# Editing a minibinder against the epoxyqueuosine reductase QueH

Target, bacterial QueH: MNSRTWIPTGFSSFFSLTDYMIKEDGGWVPVMKLLLHICCAPDASYGVPAMQERFHVTGFFFNPNLHPGKEYERRLQATRQLQDFLPFALEVAGGGEKEWEEAVRGFEGEPEKGLRCETCIRMRLRRTAEEAKRLGIPAFCTVLTVSPKKDAAMVNRAGREEGERVGVFFVEADMKKNDGFRKSVEISKKLGIYRQNYCGCRYSAGRGHSSRYQAQRSGVSPVECPPLKYPRRKVP

Starting minibinder, 75 residues: EDKILSITKRIVNGYLEIPITFEKDGQEGTVIFIVVDKGHSEEEKRELAREALEELVKRYELKGIDIDEAMKLLQ

The predicted pose of the binder on its target:
């Protein structure tokens, strides 16, 4: 097989037909490995194969915004279910819930795509960039741009800035282009993968979910993300 | 016969980026060459762009490319 192709096939039309080379000691090297932030299985069902056209993809599940804990478990389980159909490695990071609450304090009343959402997304992309650096993966990206409820320009700006901060390259993509969202819905339906109807944040209650209301009324404590530390890998 | 369509340079978030757009076997492609921005002079940027172009031609096996002529595209 020809080991090099500069024109991706399949999903390439959702971003420019572009390869990346970075200058290292004494030469140019291709960016071949990618850490892909995964917010949910439906977006990953499109985003993972799209990025696999050009990269060796490792997924990264870090979503401290998810509430209640049952929603976190459902999304993580669905992402692992997706691995039964798509070959990719998955790294899972727990924690960050307290830091997330502190970071979004004062923004609870912000509209969707406002300052709360930007802070939330930036926090997740910051951790993804740091994890990519720790793992020696030269590039990262996110499936967050699949959803029409996310501002691709803002997501890509945040990813670019967080990558620069730690010296890891952010691959910009707008995965909602070329019907990426519709395709993600079709794929997840065919695979029987859990499809959520809100971002998972307790402050997005205007979408028919009242995580604050349910936590207050049910007496059931949210399951914390830290209980998922078992899948987390040690840095070599 | 292949060809170089554009060579540009820009500073993006701490990187010097050198996008090179080219045509191979009738199909258009782009490679973005990335260097940490160290306050490069215009001459240094030109030399990096030349180096990037040479790597592109070699790695993608572009045929019929005159490096000196293609470097005239640099903006």
């Amino acid at each position: 097989m020809n080991s090099r192709t500069w024109i991706p096939t399949g999903f390439s039309s959702f971003f420019s037909l572009t390869d990346y080379m970075i200058k290292e000691d004494g030469g140019w090297v291709p960016v071949m490995k990618l850490l892909l932030h995964i917010c949910c299985a439906p977006d990953a069902s499109y985003g993972v194969p799209a990025m696999q056209e050009r990269f060796h993809v490792t997924g990264f599940f870090f979503n401290p915004n998810l509430h209640p804990g049952k929603e976190y478990e459902r999304r993580l389980q669905a992402t692992r279910q997706l691995q039964d159909f798509l070959p990719f490695a998955l790294e899972v990071a727990g924690g960050g819930e307290k830091e997330w609450e502190e970071a979004v304090r004062g923004f609870e009343g912000e509209p969707e795509k406002g300052l709360r959402c930007e802070t939330c997304i930036r926090m997740r992309l910051r951790r993804t960039a740091e994890e990519a650096k720790r793992l020696g993966i030269p590039a990262f990206c996110t499936v967050l741009t699949v959803s029409p409820k996310k501002d691709a320009a803002m997501v890509n700006r945040a990813g670019r800035e967080e990558g620069e901060r730690v010296g890891v390259f952010f691959v910009e993509a707008d995965m909602k282009k070329n019907d990426g969202f519709r395709k993600s819905v079709e794929i997840s339906k065919k695979l029987g993968i859990y499809r959520q109807n809100y971002c998972g944040c307790r402050y997005s209650a205007g979408r028919g979910h009242s995580s604050r209301y349910q936590a207050q009324r049910s007496g059931v404590s949210p399951v914390e993300c830290p209980p998922l530390k078992y899948p987390r890998r040690k840095v070599p | 016969e292949d060809k170089i369509l554009s060579i540009t340079k820009r500073i993006v978030n701490g990187y010097l980026e050198i996008p090179i757009t080219f045509e191979k076997d009738g199909q258009e492609g782009t490679v973005i060459f990335i260097v940490v921005d160290k306050g490069h002079s215009e001459e240094e940027k030109r030399e990096l762009a030349r180096e990037a172009l040479e790597e592109l031609v070699k790695r993608y096996e572009l045929k019929g490319i005159d490096i000196d002529e293609a470097m005239k595209l640099l903006q």

The binder lays its fourth strand alongside the target, with its T30, I32 and I34 making backbone hydrogen bonds to target L17, D19, M21 and K23. Binder V31, F33 and V35 point to one side of that strand and cover target D19, M21, K23 and W28. The binder's first helix meets the same patch, adding nonpolar contacts, a salt bridge and a hydrogen bond.

Every structure and outcome here is computed rather than measured, so treat the effects on binding as plausible estimates. Each step edits the current lead, which is initially the starting design.

## Step 1: K24V

Binder K24, on the third strand, has no stable contact with the target. Once K24V is made, the binder is predicted to grip about as tightly as the current lead. The pose shifts, but valine finds no lasting partner either, which probably explains the indifference. The edit is dropped.

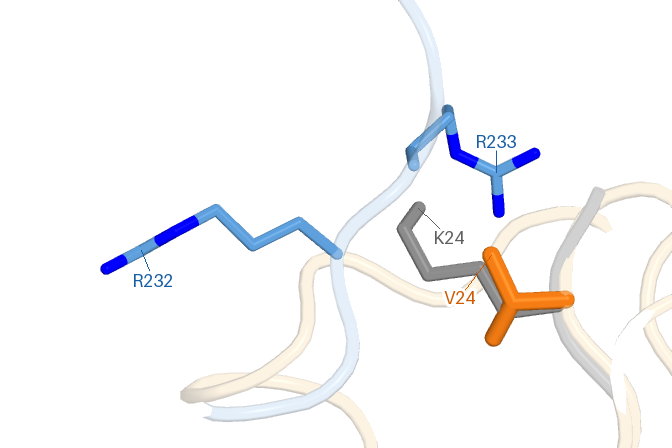
K24V near target R232 and R233, with the old binder overlaid on the new pose, the old side chain gray, the new one orange and target residues blue. Dashes in these pictures mark polar contacts in a single prediction; some don't hold up in repeat predictions, and the text doesn't count them.

## Step 2: N13K

Binder N13 sits in a loop against target R160. Predicted binding after N13K is unchanged. The lysine only grazes target E164, so the opposite charges apparently make no useful pair. N13 stays.

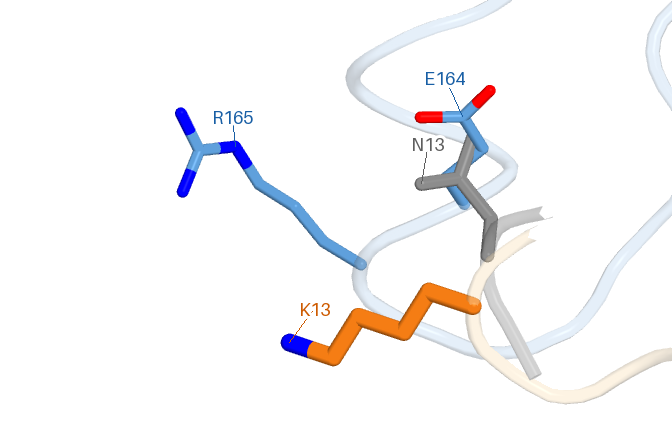
N13K with target E164 and R165.

## Step 3: F22L/F33V

Binder F22, on the third strand, makes no consistent target contact, while F33 rests on target M21 and W28. After F22L/F33V, the predicted affinity is lower. The complex cannot be placed reliably, and both edits are dropped. Losing the ring at 33 is a plausible cause, though F22L could also disturb the binder's own fold.

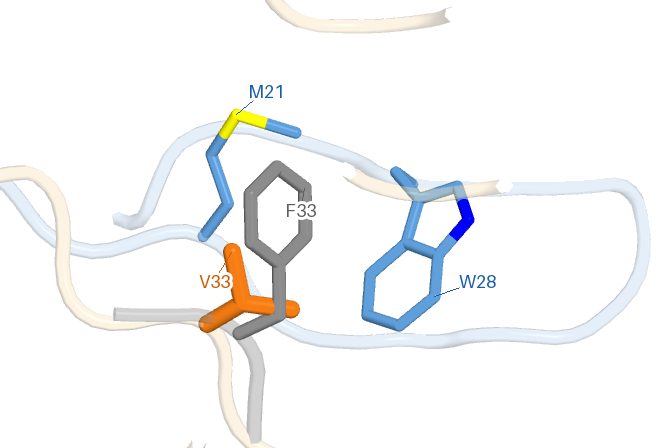
F33V with target M21 and W28.

## Step 4: F33T

Here only binder F33, the ring over target M21 and W28, changes. Given F33T, binding is expected to diminish. No trustworthy pose emerges, but a small, polar threonine probably cannot cover methionine and tryptophan as phenylalanine does. F33 stays.

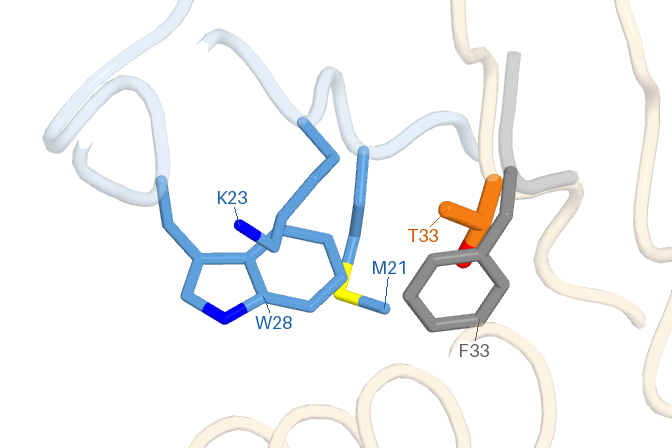
F33T with target M21, K23 and W28.

## Step 5: R59Y

Binder R59 leans from the first helix onto target M21. For R59Y, modelled binding holds steady. Tyrosine keeps that contact and also reaches target P30, suggesting that its ring merely stands in for arginine's nonpolar stem. The edit is not kept.

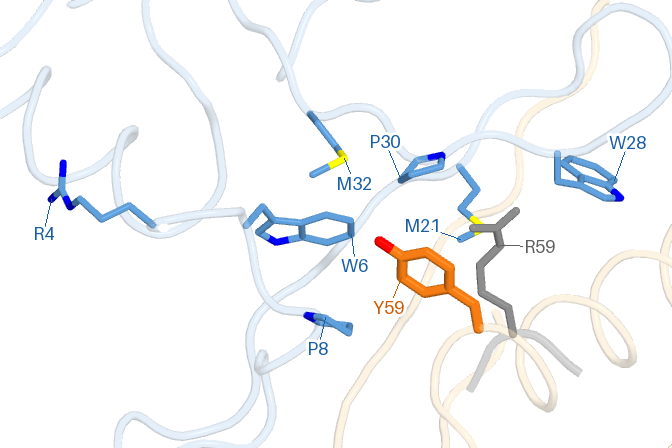
R59Y among target residues including M21, W28 and P30.

## Step 6: N13L/G29I

Binder N13 touches target R160, and binder G29, early in the fourth strand, skims target L17. With N13L/G29I, the binder should hold on about as well as the current lead, by prediction. In the shifted pose, leucine has no regular partner and isoleucine still only skims target L17, so little of the added nonpolar surface seems to be buried. Neither is kept.

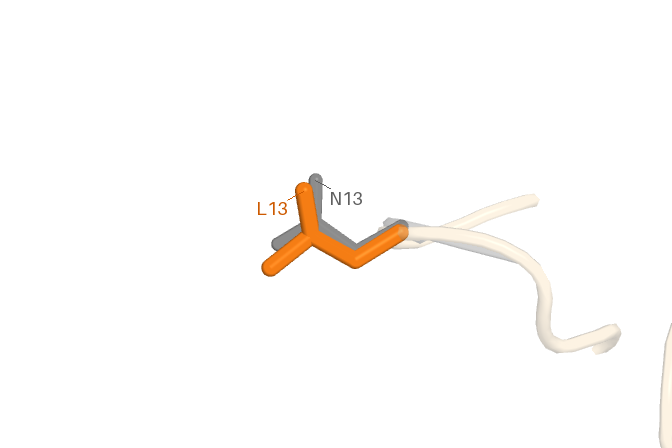
N13L, with no target residue close enough to draw.

## Step 7: G29K/R59K

Binder G29 lies at the edge of target L17, and binder R59 rests on target M21. Computed binding after G29K/R59K is unchanged. K29 forms a salt bridge with target D19, and K59 still covers target M21. As the pose moves, binder N13 meets target A89 and binder Y15 meets target Q52 and P87, while binder I34 leaves target F169. The new contacts bring no evident net benefit, and both edits are dropped.

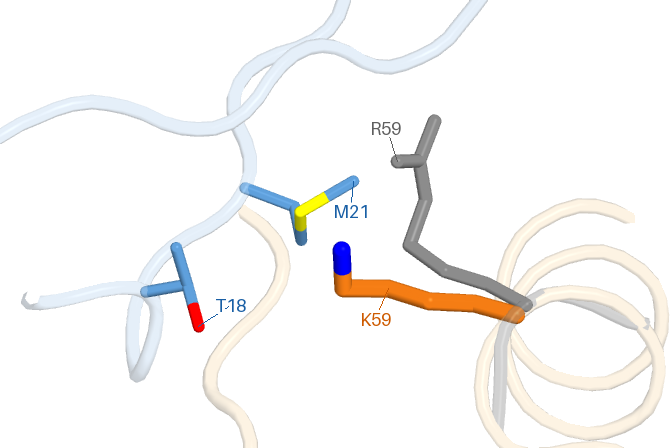
R59K with target T18 and M21.

## Step 8: I34R

Binder I34 pairs with the backbone of target M21 and K23, and its side chain touches target Y20, I22 and F169. After I34R, the predicted affinity is about the same. Arginine keeps all of these except F169, while in the shifted pose binder T30 trades its hydrogen bond to target L17 for contact with target T18. The preserved backbone pairing probably matters more than this side chain's identity. I34 stays.

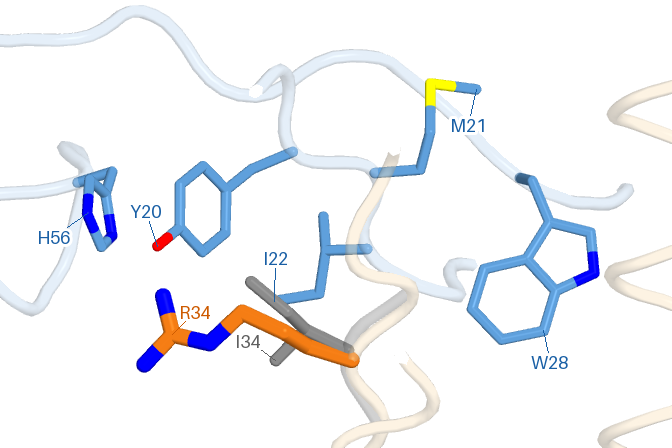
I34R with target Y20, M21, I22, W28 and H56.

## Step 9: E28D

Binder E28, on the fourth strand, only brushes target L17. Given E28D, binding is expected to be unaltered. Aspartate is just as peripheral and keeps the charge, so it likely changes little, although the pose adjusts and binder I34 moves from target F169 to H56. The edit is dropped.

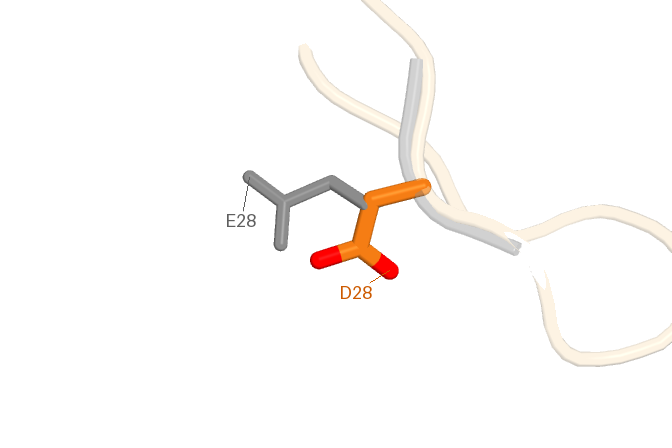
E28D, with no target residue within drawing range.

## Step 10: V35F

Binder V35, on the fourth strand, nestles against target K23 and W28. For V35F, predicted binding is lower. There is no dependable pose to inspect, but the ring may be too bulky for this spot and pry the paired strands apart. V35 stays.

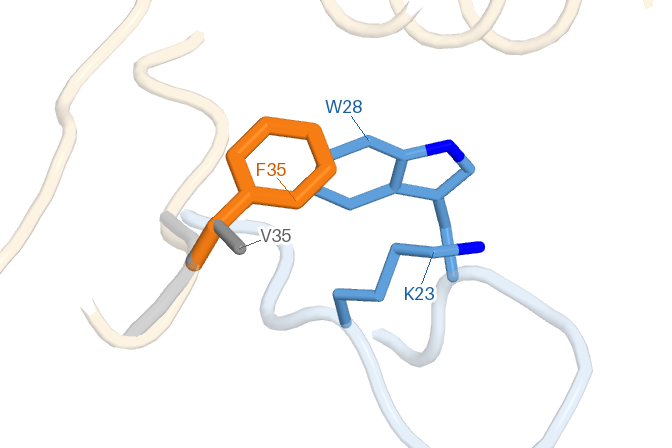
V35F laid onto the earlier design's pose, with target K23 and W28.

## Step 11: G29M

Binder G29 has no side chain and scarcely reaches target L17. Once G29M is made, the modelled grip is about as tight as the current lead's. Methionine does settle against that leucine, but a contact at the rim is perhaps too exposed to matter. It is not carried forward.

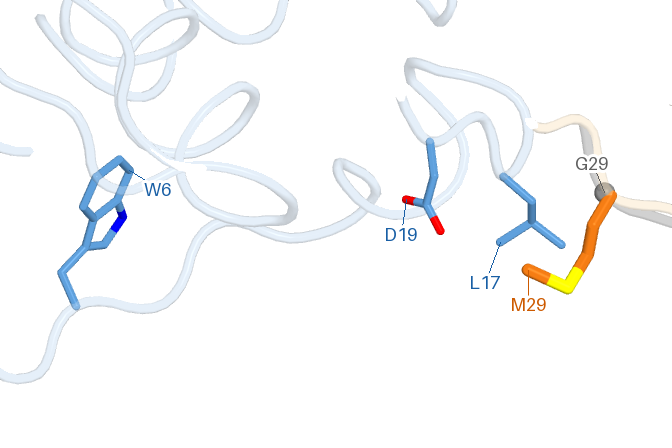
G29M with target W6, L17 and D19.

## Step 12: Y15N

Binder Y15, on the third strand, lightly touches target G167 and V168. Predicted binding after Y15N is unchanged. Asparagine grazes target F169, while binder V36 gains contact with target I22 and binder K38 forms a salt bridge with target E164. The tyrosine seems to contribute little in this pose, but with nothing gained overall, it stays.

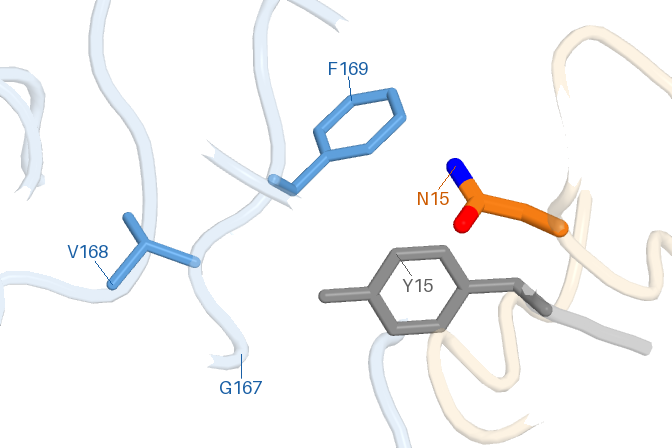
Y15N with target G167, V168 and F169.

## Step 13: V31S/F33D

Binder V31 covers target D19 and M21, and binder F33 covers target M21 and W28. After V31S/F33D, the computed affinity is lower. The pose is too uncertain to read. Polar side chains presumably suit this largely nonpolar patch poorly, consistent with F33T, although the share due to V31S is unknown. Both are dropped.

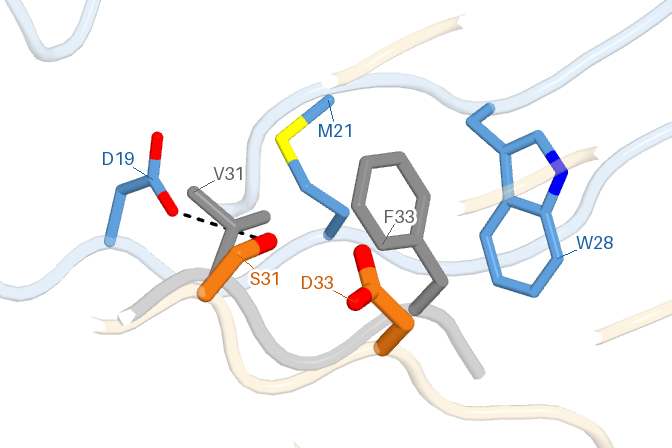
V31S/F33D with target D19, M21 and W28.

## Step 14: Q27E/G29A

Early in the fourth strand, binder Q27 has no persistent target contact, and G29 just reaches target L17. Given Q27E/G29A, the expected binding is unaltered. The pose moves, yet glutamate finds no partner and alanine remains marginal, again suggesting that this end of the strand carries little load. Neither is kept.

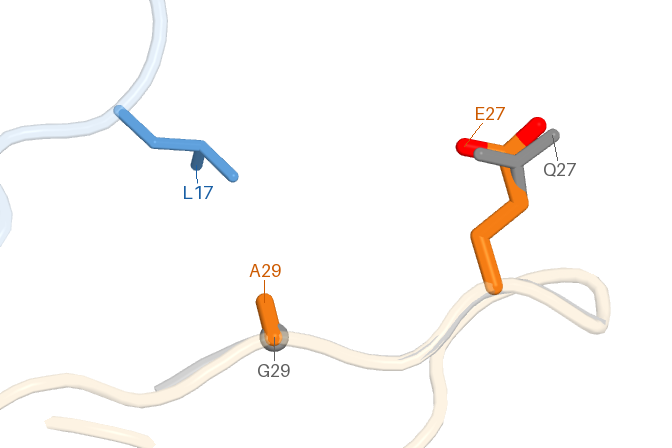
Q27E/G29A with target L17.

## Step 15: Y60F

Binder Y60, on the first helix, hydrogen-bonds to target D19. For Y60F, predicted binding is much higher. Without its hydroxyl, the ring lies against target W6 and the pose shifts. Binder N13 now makes a backbone hydrogen bond with target F88 and rests on both F88 and A89. Binder T30 loses its bond to target L17, and binder I34 leaves target F169.

A likely reading is that the ring does better in nonpolar company than tethered to aspartate, and that the new pose lets the binder's loop anchor as well. This variant becomes the current lead.

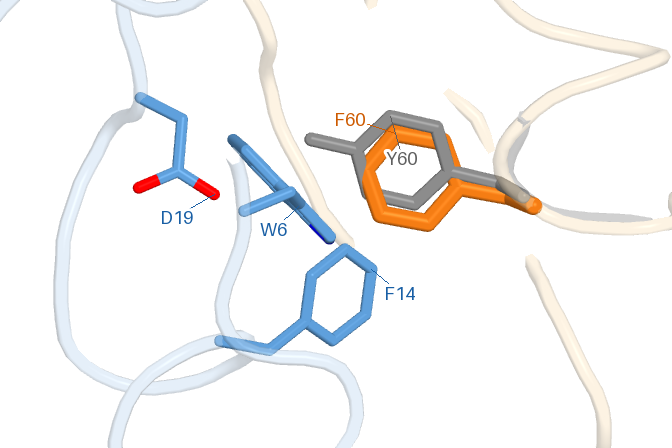
Y60F with target W6, F14 and D19, the old binder overlaid on the new pose.

## Step 16: G14N/F33W

Binder G14, in the loop, grazes target P87, and binder F33 sits on target M21 and W28. Once G14N/F33W is made, the binder is predicted to grip far more loosely than the current lead. Tryptophan keeps both partners, N14 brushes target Q83, P87 and F88, and binder R59 gains a hydrogen bond to the backbone of target W28. However, the pose shifts and binder N13 loses both its backbone bond and its packing with target F88.

The loop may need glycine's flexibility, or the larger ring may push the binder out of position. This step cannot separate the two, and both edits are dropped.

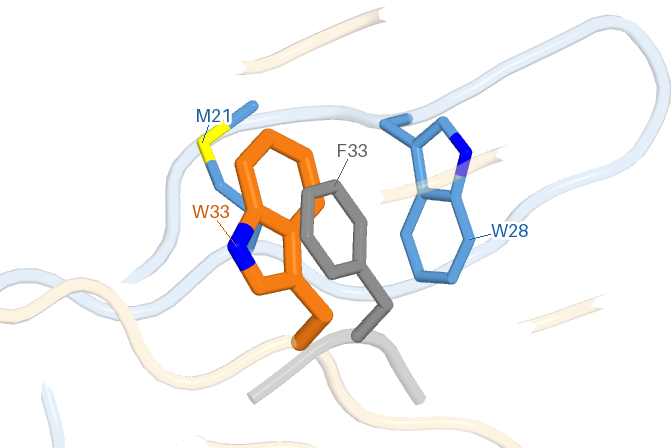
F33W with target M21 and W28.

## Step 17: V12E/E51D

Binder V12, on the second strand, has no sustained target contact, while E51, on the first helix, forms a salt bridge with target K23. After V12E/E51D, the predicted affinity is higher. D51 keeps the salt bridge and adds a hydrogen bond to target W28, whereas E12 finds no stable partner. The shorter acid plausibly sits where it can serve both target residues, but neither edit is tested alone, so V12E may contribute. Both are carried forward.

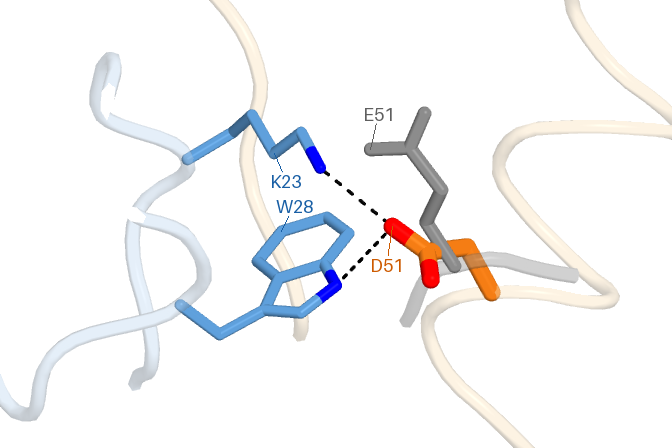
E51D with target K23 and W28.

## V12E/E51D/Y60F and what this target wants

The best design overall is V12E/E51D/Y60F, with far better predicted binding than the start and a confidently modelled interface.

Final sequence: EDKILSITKRIENGYLEIPITFEKDGQEGTVIFIVVDKGHSEEEKRELARDALEELVKRFELKGIDIDEAMKLLQ

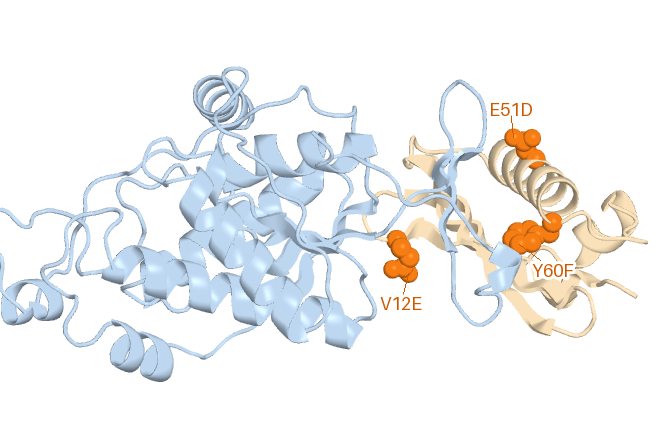
The whole final complex, with the target pale blue, the binder pale orange and the V12E/E51D/Y60F side chains as orange spheres.

The predictions favor a binder strand whose residues 30, 32 and 34 pair with the backbone of target D19, M21 and K23, with nonpolar side chains at binder 31, 33 and 35 over the patch around target M21 and W28. Phenylalanine suits 33, and compact valine suits 35.

On the binder's helix, they favor phenylalanine over tyrosine at 60, where the ring finds aromatic company: target W6 at first, and target F15 in the final design. Aspartate at binder 51, tested only alongside V12E, engages target K23 and W28. The best designs also hold binder N13 against target F88 and A89.

The modelled results argue against small or polar residues at binder 33, extra bulk at 35, and changes that pull the loop off target F88. The edits tried at binder 24, 27 to 29, 34 and 59 leave predicted binding about level, even when they add contacts.